# Sequence edits and predicted binding in a nanobody against a helix-turn-helix protein

The target is a helix-turn-helix protein from *Paenibacillus cellulosilyticus*.

Target sequence: MINVNLGQVIRKIRVEKGLKGNFIANQIGVTPSALSKYESGERKIPSDKLPGLAVALGVPIDLFFDKNIDVTPILTT

Starting nanobody: QVQLAESGGGLVQAGGSLRLSCAASGRTSDIYLNGWFRQAPGKERDFVAGITGDTGDIYYADSVKGRFTITRDNYKNTLYLQMDSLKPEDTAVYYCKGSGRRSSYSGSNSVWGQGTLVTVSS

In silico complex, binder last:
């Protein structure tokens, strides 16, 4: 298994916005278990899920590719 | 500051190929080039290909997978998009995207180029 930081970005955004995992999972059509595996990096997020994730999280999709996302305003994990 | 300039667009017949380049100028040590997006007339800007900033993983939109290849030359601070087997549906203005060295989860710190037009004739 390869750890993919995109999942950690997704989780941090979700938690910062106060969104529950089962809500996001439902919005993109996956099980909560599958979302958990995406967020942990255990499973790579399929490319076709990225647009739905962006909509569900209320962020532009381009955010997912940024480097060294500053956690200062969202560092409340 | 940093400016991004796309080049390599043009008119090409279906089945043809183009190679897009995105060059950063200015304070380029403060920028990470990480993606290509496109906007067809009357449509929203769509994701094409990207390289994740922290892990370097590459993602492609399903519509271009197997036909387009994104690469990045970190030394030249240049991003490329090789587009093969072009279809009329690929006609759009193509934008490269970068980010500063820091972004917040509440919003992206994106830098966009002005775009380069790709027209694929049938």
């Amino acid at each position: 298994m390869i750890n993919v930081n995109l999942g950690q970005v997704i989780r941090k955004i979700r938690v910062e916005k106060g969104l529950k995992g089962n809500f996001i999972a439902n919005q993109i059509g996956v099980t909560p278990s599958a979302l958990s595996k995406y967020e942990s990096g255990e499973r790579k997020i399929p490319s076709d899920k990225l647009p739905g994730l962006a909509v569900a999280l209320g962020v532009p999709i381009d955010l997912f590719f940024d480097k060294n996302i500053d956690v200062t305003p969202i560092l409340t994990t | 500051q940093v400016q991004l300039a796309e080049s390599g667009g043009g008119l090409v017949q279906a089945g043809g190929s183009l190679r897009l380049s995105c060059a950063a100028s200015g304070r380029t040590s403060d920028i990470y080039l990480n993606g290509w997006f496109r906007q067809a007339p009357g449509k929203e800007r769509d994701f094409v290909a990207g390289i994740t900033g922290d892990t370097g993983d590459i993602y492609y939109a399903d519509s271009v997978k197997g036909r387009f290849t994104i690469t990045r030359d970190n030394y030249k601070n240049t991003l490329y998009l090789q587009m093969d087997s072009l279809k009329p549906e690929d006609t759009a203005v193509y934008y490269c995207k970068g980010s500063g060295r820091r972004s917040s989860y509440s919003g992206s710190n994106s830098v966009w180029g002005q775009g380069t037009l790709v027209t694929v004739s049938s």

Nothing here was measured in a laboratory: the structures, and the verdict on whether each edit helped, were all computed.

## 1. Y105D/N109E/S110G

All three edits fell in CDR3. In the starting design, binder Y105 lay against target I13, V71 and I74, N109 made slight contact with D66, and S110 hydrogen-bonded to D62. The candidate is predicted to bind far more weakly, and the running best was kept. The model settled on no reliable placement, so the new contacts are unknown. One plausible factor is charge: D105 put an acid where an aromatic ring had met largely hydrophobic residues, and E109 put another near the target's own D66.

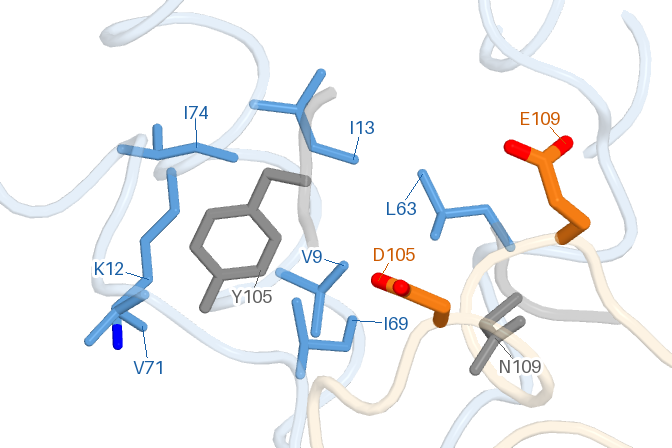
Y105D and N109E laid onto the earlier design's pose, with the old side chains gray, the new ones orange and target residues including I13, V71 and I74 blue. Only one of the repeated predictions is pictured each time, with dashes for its possible hydrogen bonds; the text goes by what most predictions agree on, which may be fewer bonds.

## 2. N34I/T52W/S108K

Binder N34, in CDR1, hydrogen-bonded to the backbone of target F65 and rested against that residue. T52, in CDR2, also touched F65, while S108, in CDR3, hydrogen-bonded to D66. In silico, the triple edit underperformed the running best by a wide margin and was dropped. Its interface was not predicted with confidence. Isoleucine's side chain cannot replace asparagine's hydrogen bond, which may have contributed. Charge offers no explanation at position 108, since lysine should suit D66.

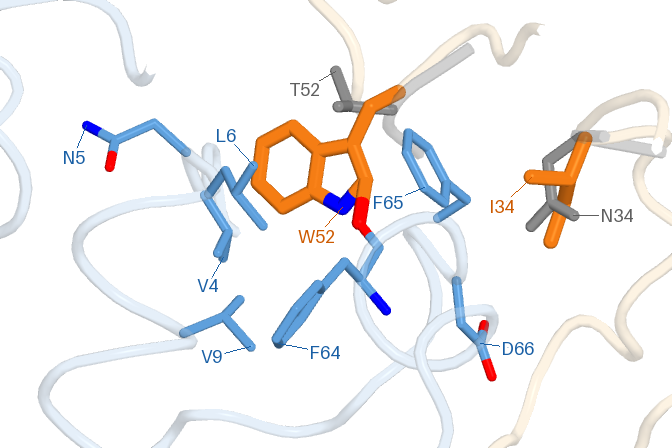
T52W and N34I, with target residues including V4, L6, F65 and D66.

## 3. S99H/S106T/G107T

These CDR3 edits began from modest contacts: binder S99 sat against target D66, S106 only grazed I74, and G107 had no lasting partner. Predicted affinity was essentially unchanged, so the running best stayed in place. H99 kept the contact with D66, added one with K67 and hydrogen-bonded to K67's backbone. T106 and T107 made only marginal contacts, and the unedited D54 gained contacts with N3 and V4. The gains may simply have been too peripheral to matter.

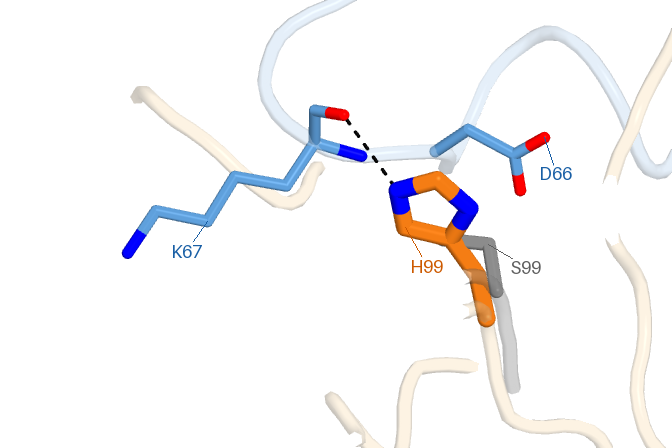
S99H beside target residues D66 and K67.

## 4. Y32E/D57W/S104R

Binder Y32, in CDR1, lay against target K67. D57, in CDR2, was close to V4 without much contact, and S104, in CDR3, lightly met L63, D70, P73 and I74. This candidate is predicted to weaken binding greatly, and none of its edits was carried forward. No dependable pose emerged. An acid at position 32 might have been expected to suit K67, so simple charge matching does not account for the loss, and the contacts do not identify its source.

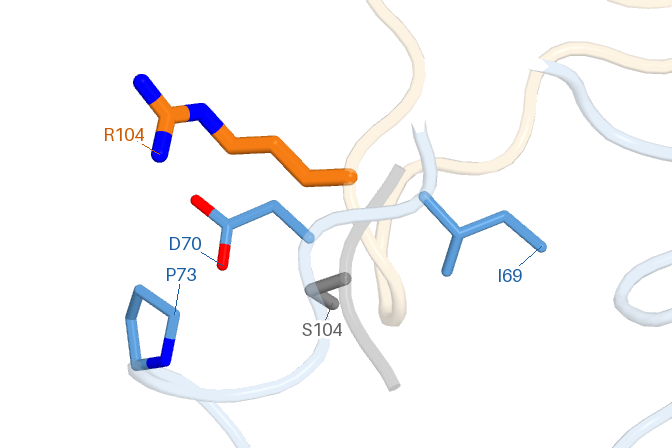
S104R, with target residues I69, D70 and P73.

## 5. K97Y/Y105N/G107M

Binder K97, in CDR3, formed a salt bridge with target D66, hydrogen-bonded to the backbone of D62 and sat against D62. Y105 covered I13, V71 and I74; G107 had no steady contact. Predicted affinity decreased sharply, leaving the running best unchanged. The new arrangement could not be resolved. A likely contributor is the loss of lysine's positive charge beside two target acids, although the simultaneous loss of the Y105 ring prevents a clean assignment.

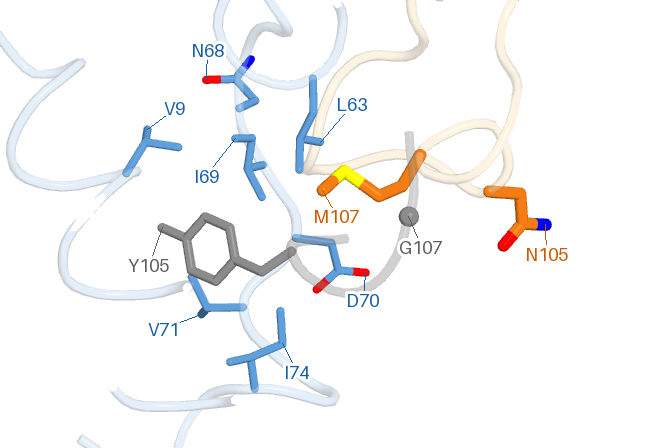
Y105N and G107M laid onto the earlier design's pose, near target residues including L63, D70, V71 and I74.

## 6. G50M/T55H/S99H

In CDR2, binder G50 came near target F65 with little contact, and T55 rested against N5. In CDR3, S99 sat against D66. The candidate underperformed the running best heavily in silico and was set aside, with no trustworthy pose. S99H had been nearly neutral in candidate 3, so suspicion leans toward G50M, T55H or their combination. Methionine adds a sizeable side chain where glycine had none, which may have caused crowding.

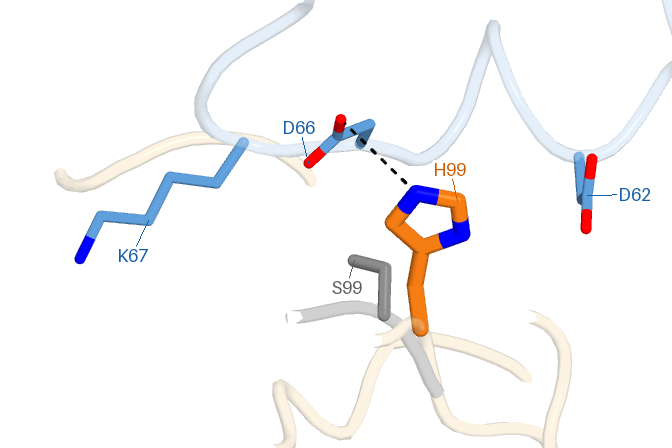
S99H, with target residues D62, D66 and K67.

## 7. R101K/R102S/S110M

Three CDR3 positions changed. Binder R101 lightly met target K67 and N68, R102 lay against D70, and S110 hydrogen-bonded to D62. The edits are predicted to weaken binding by a large amount, so the running best stood. The model gave no reliable view of the altered contacts. Methionine's side chain cannot supply serine's hydrogen bond to D62, which may be part of the cause, but the three effects cannot be separated.

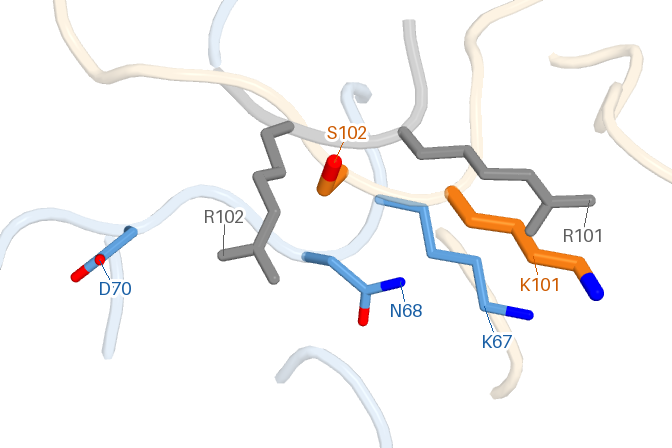
R102S and R101K near target residues K67, N68 and D70.

## 8. G53K/D54E/Y59F

All three positions lie in CDR2. Binder G53 shared a backbone-to-backbone hydrogen bond with target F65. D54 touched N5 and hydrogen-bonded to the backbone of N68, while Y59 spanned L6, K44, S47, L50 and F65. Predicted affinity fell steeply, and the edits were discarded. No confident placement was available. D54E preserves charge and Y59F removes only a hydroxyl, so the size of the loss is not readily explained from the contacts.

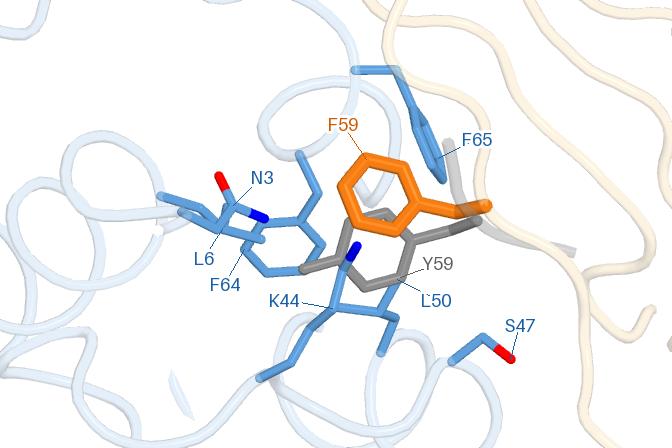
Y59F, with target residues including L6, K44, S47, L50 and F65.

## 9. D54H/D57Y/Y105W

Binder D54 touched target N5 and hydrogen-bonded to the backbone of N68. D57, also in CDR2, made slight contact with V4, and Y105, in CDR3, covered I13, V71 and I74. In silico, this candidate fell well short of the running best, which was retained. Its pose remained uncertain. Y105W kept an aromatic ring, so loss of aromaticity cannot explain the result; removing the acid at position 54 is one possible contributor.

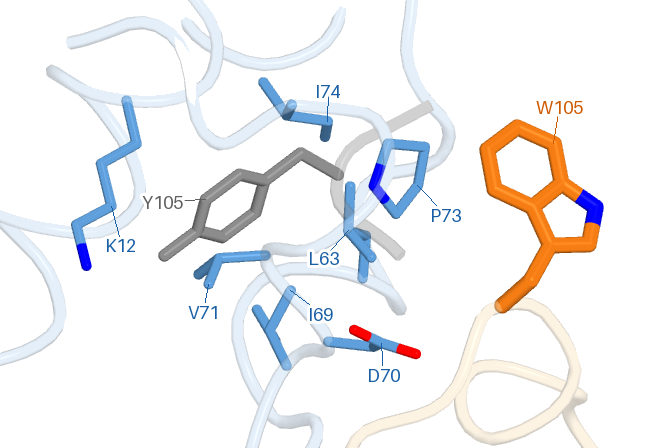
Y105W laid onto the earlier design's pose, near target residues including L63, D70, V71 and I74.

## 10. K97R/S104R/S106M

In CDR3, binder K97 held its salt bridge with target D66 and its hydrogen bond to the backbone of D62. S104 lightly met L63, D70, P73 and I74, and S106 grazed I74. The candidate is predicted to strengthen binding clearly, and all three edits entered the new running best. R97 preserved lysine's contacts, R104 lay against I74, and M106 still made only slight contact. The unedited Y105 gained contacts with E16 and L63 plus a backbone-to-backbone hydrogen bond with D70, while S99 lost its contact with D66. The fuller contacts around Y105 may explain the gain, but no single edit can claim it.

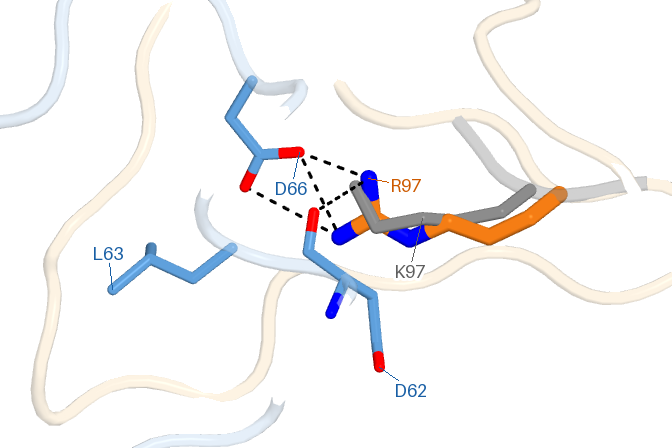
K97R, with target residues D62, L63 and D66.

## 11. Y32D/I51L/G53P

Binder Y32 rested against target K67, I51 came close to F65, and G53 shared a backbone-to-backbone hydrogen bond with F65. Together, the edits are predicted to weaken binding severely, and the running best was unaltered. The pose shifted. D32 made slight contact with F65 and K67, L51 changed little, and P53 touched F65, D66 and K67. Elsewhere, S103 and Y105 lost backbone hydrogen bonds with D70, and Y105 left V71. Those losses probably outweighed the new contacts at P53.

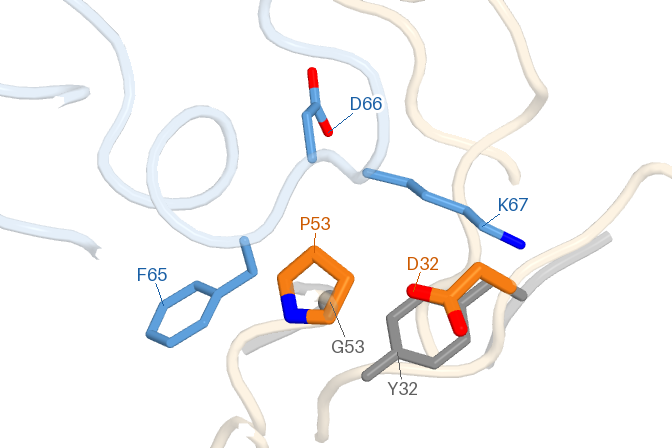
G53P and Y32D near target residues F65, D66 and K67.

## 12. G50M/R104I/Y105N

In the running best, binder G50 sat near target F65 and R104 lay against I74. Y105 met I13, E16, K17, L63 and V71, with a backbone-to-backbone hydrogen bond to D70. Predicted affinity dropped greatly, and no edit was kept. In a shifted pose, M50 pressed against F65 and F37 gained I61, but I104 only skimmed I69 and N105 had no steady contact. N34 also left F65, R102 lost a salt bridge with D70, and S103 lost a backbone hydrogen bond with D70. Replacing Y105's broad ring with a small polar side chain likely contributed.

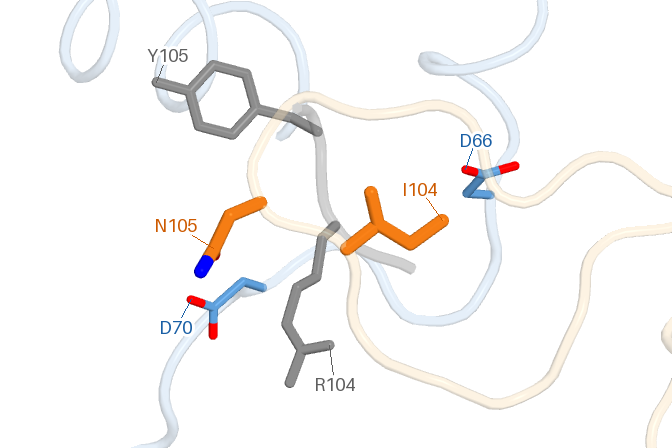
Y105N and R104I, with the old binder laid onto the new pose, near target residues D66 and D70.

## 13. G50R/T52V/Y59F

These CDR2 edits altered a group of residues around target F65. Binder G50 approached it, T52 lay against it, and Y59 covered it together with L6, K44, S47 and L50. The candidate underperformed the running best by a large margin in silico and was rejected. Its contacts could not be established. A large, charged arginine in place of glycine may have been hard to accommodate beside F65, but the other two edits could also have mattered.

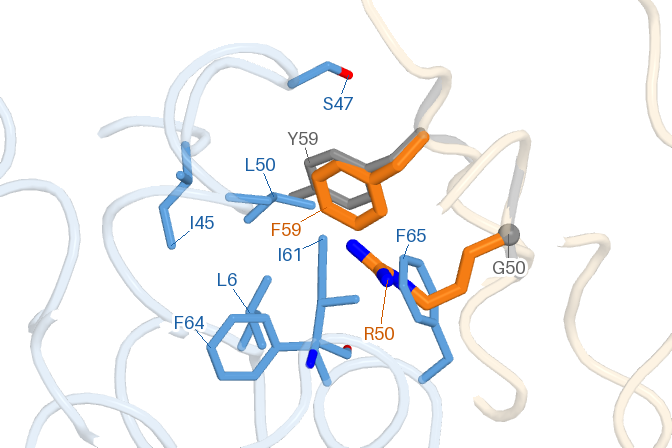
Y59F and G50R laid onto the earlier design's pose, near target residues including L6, S47, L50 and F65.

## 14. T52F/G53E/G100Y

In CDR2, binder T52 lay against target F65, and G53 shared a backbone-to-backbone hydrogen bond with it. G100, in CDR3, had no steady contact. Predicted affinity increased greatly, and this candidate became the running best. In a shifted pose, F52 reached V4, N5, L6, V9, F65 and K67, while E53 lay against K67; Y100 still had no lasting partner. Y32 now hydrogen-bonded to the backbones of F65 and K67, and D54 to that of V4. R102's salt bridge with D70 and S103's contacts with D66 disappeared. The likeliest reason is the larger hydrophobic surface of F52, perhaps helped by the opposite charges of E53 and K67.

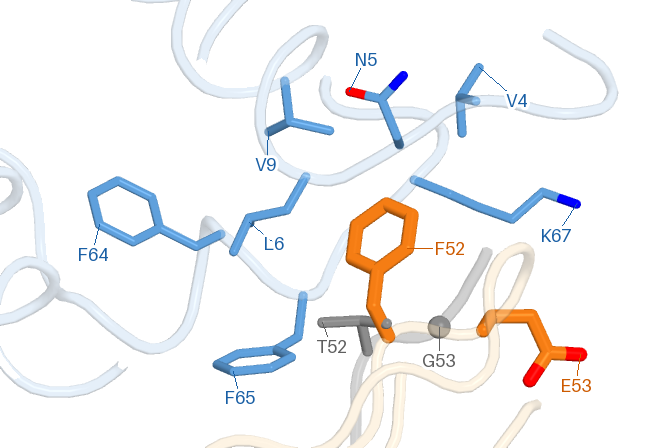
T52F and G53E, with target residues including V4, L6, V9, F65 and K67.

## 15. D54I/D57Q/R101L

Binder D54 now formed a salt bridge with target K67, hydrogen-bonded to the backbone of V4, and touched N3, V4 and K67. D57 lay against K44, and R101's backbone hydrogen-bonded to N68. The edits are predicted to weaken binding drastically, so they were not adopted. The model could not place the interface reliably. Losing negative charge opposite K67 and K44 offers a reasonable, though unisolated, explanation.

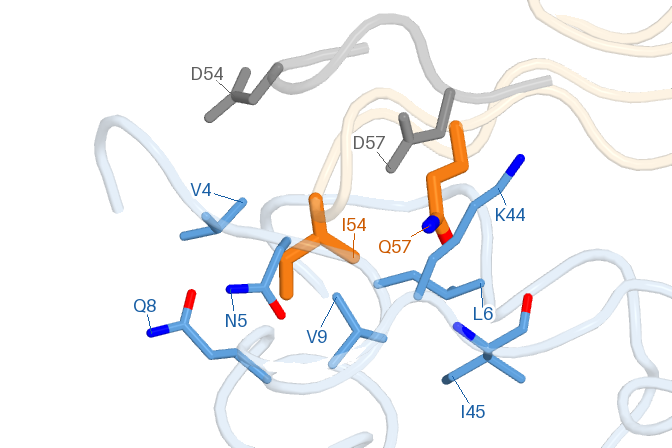
D54I and D57Q laid onto the earlier design's pose, near target residues including V4, N5 and K44.

## 16. I51Y/N109Y/S110Y

All three original contacts were slight: binder I51 with target F65, N109 with D66 and N68, and S110 with D62. In silico, the candidate performed far worse than the running best, which remained in use. No firm pose was obtained. Three bulky aromatic rings may have crowded places that previously held smaller side chains, though the responsible position cannot be identified.

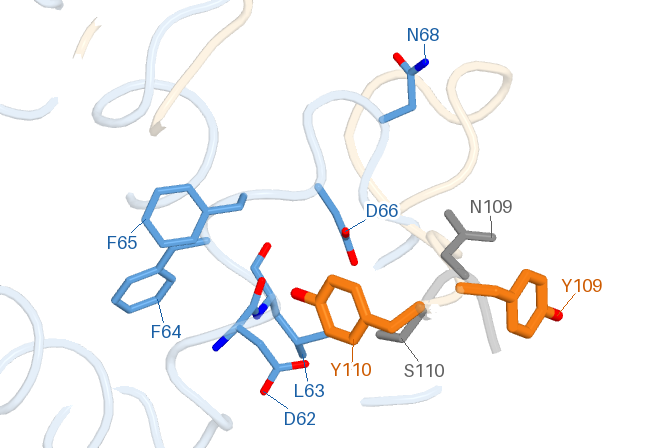
S110Y and N109Y laid onto the earlier design's pose, near target residues including D62, F65, D66 and N68.

## 17. Y59I/R97K/S110N

Binder Y59 covered target L6, K44, S47, L50 and F65. R97 formed salt bridges with D62 and D66 and hydrogen-bonded to D62's backbone; S110 only skimmed D62. A large decrease in predicted affinity left the running best intact, and the new contacts were not dependable. R97K retained positive charge, so charge loss there is not the answer. Losing Y59's aromatic ring and hydroxyl may have contributed more.

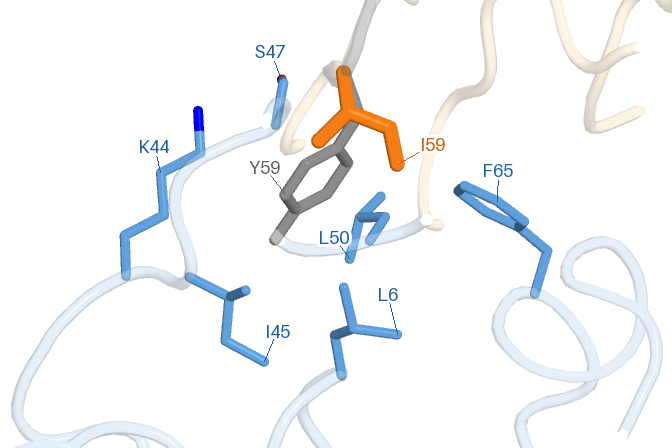
Y59I laid onto the earlier design's pose, near target residues including L6, K44, S47, L50 and F65.

## 18. I51T/D57A/Y59F

Within CDR2, binder I51 lightly met target F65, D57 lay against K44, and Y59 spanned L6, K44, S47, L50 and F65. The candidate is predicted to bind much more weakly, and its edits were abandoned. No settled interface was found. D57A removed a negative charge near K44, while Y59F removed a hydroxyl; either could have contributed.

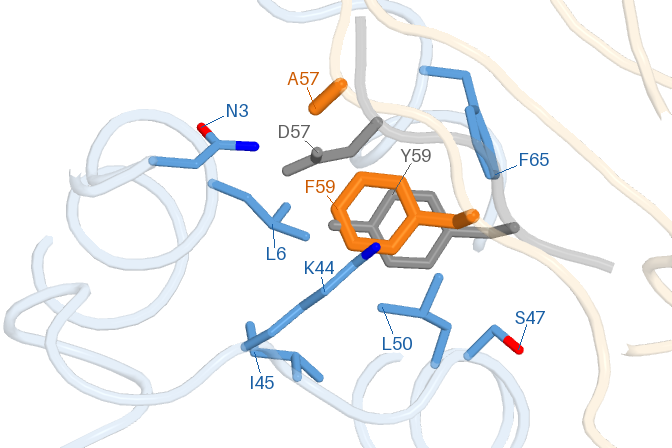
Y59F and D57A, with target residues including L6, K44, S47, L50 and F65.

## 19. G50S/S99I/R101L

Binder G50 sat close to target F65, S99 hydrogen-bonded to D66, and R101's backbone hydrogen-bonded to N68. Predicted affinity fell far below that of the running best, which was retained. The altered interface could not be modelled confidently. Isoleucine's side chain cannot reproduce S99's hydrogen bond to D66, one possible reason for the decline.

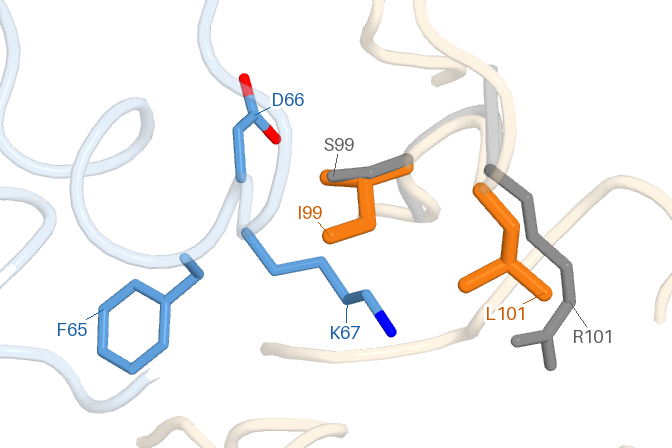
S99I and R101L laid onto the earlier design's pose, near target residues F65, D66 and K67.

## The overall best design

Candidate 14 finished as the best design, with a confidently predicted interface and much stronger predicted binding than the start. It carries T52F, G53E, K97R, G100Y, S104R and S106M.

Final nanobody: QVQLAESGGGLVQAGGSLRLSCAASGRTSDIYLNGWFRQAPGKERDFVAGIFEDTGDIYYADSVKGRFTITRDNYKNTLYLQMDSLKPEDTAVYYCRGSYRRSRYMGSNSVWGQGTLVTVSS

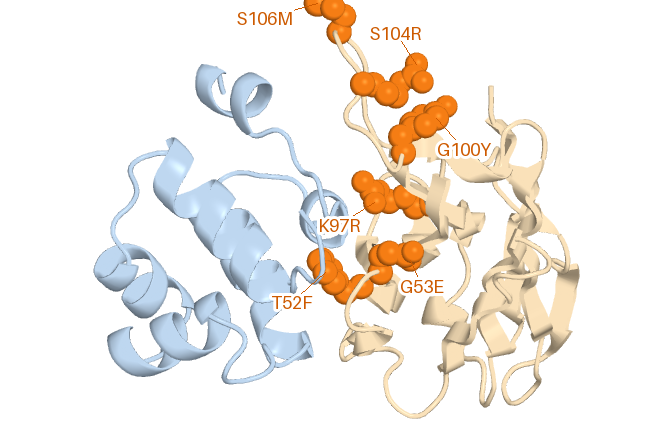
The whole final complex, with the target pale blue, the binder pale orange and the side chains that differ from the start shown as orange spheres.

## What this target wants from a binder

The predictions favor an aromatic CDR2 surface against the target's hydrophobic patch. F52 met V4, L6, V9 and F65, whereas W52 and V52 appeared only in losing combinations, so neither was tested alone. Y59 deserves to be kept: phenylalanine and isoleucine there always accompanied large losses, though always with other edits.

Charge should complement the target. Positive residue 97 faces D62 and D66; both lysine and arginine supported a confident interface. Acids at 53 and 54 suit K67, and D57 lies near K44. Even so, D54E failed in company, so charge alone may not suffice at position 54.

Y32 and N34 are best preserved for their contacts with F65 and, for Y32, K67. Tyrosine also remains the safest choice at 105, since aspartate, asparagine and tryptophan all appeared in losing sets. Glycine is the cautious choice at 50, where methionine, arginine and serine fared no better. S99 tolerated histidine once, while serine at 110 was never successfully replaced.

What to avoid, then, is stripping away the CDR2 aromatics, removing positive charge at 97, or adding bulk at 50. Most edits were tested in groups, so these remain predicted preferences rather than isolated effects.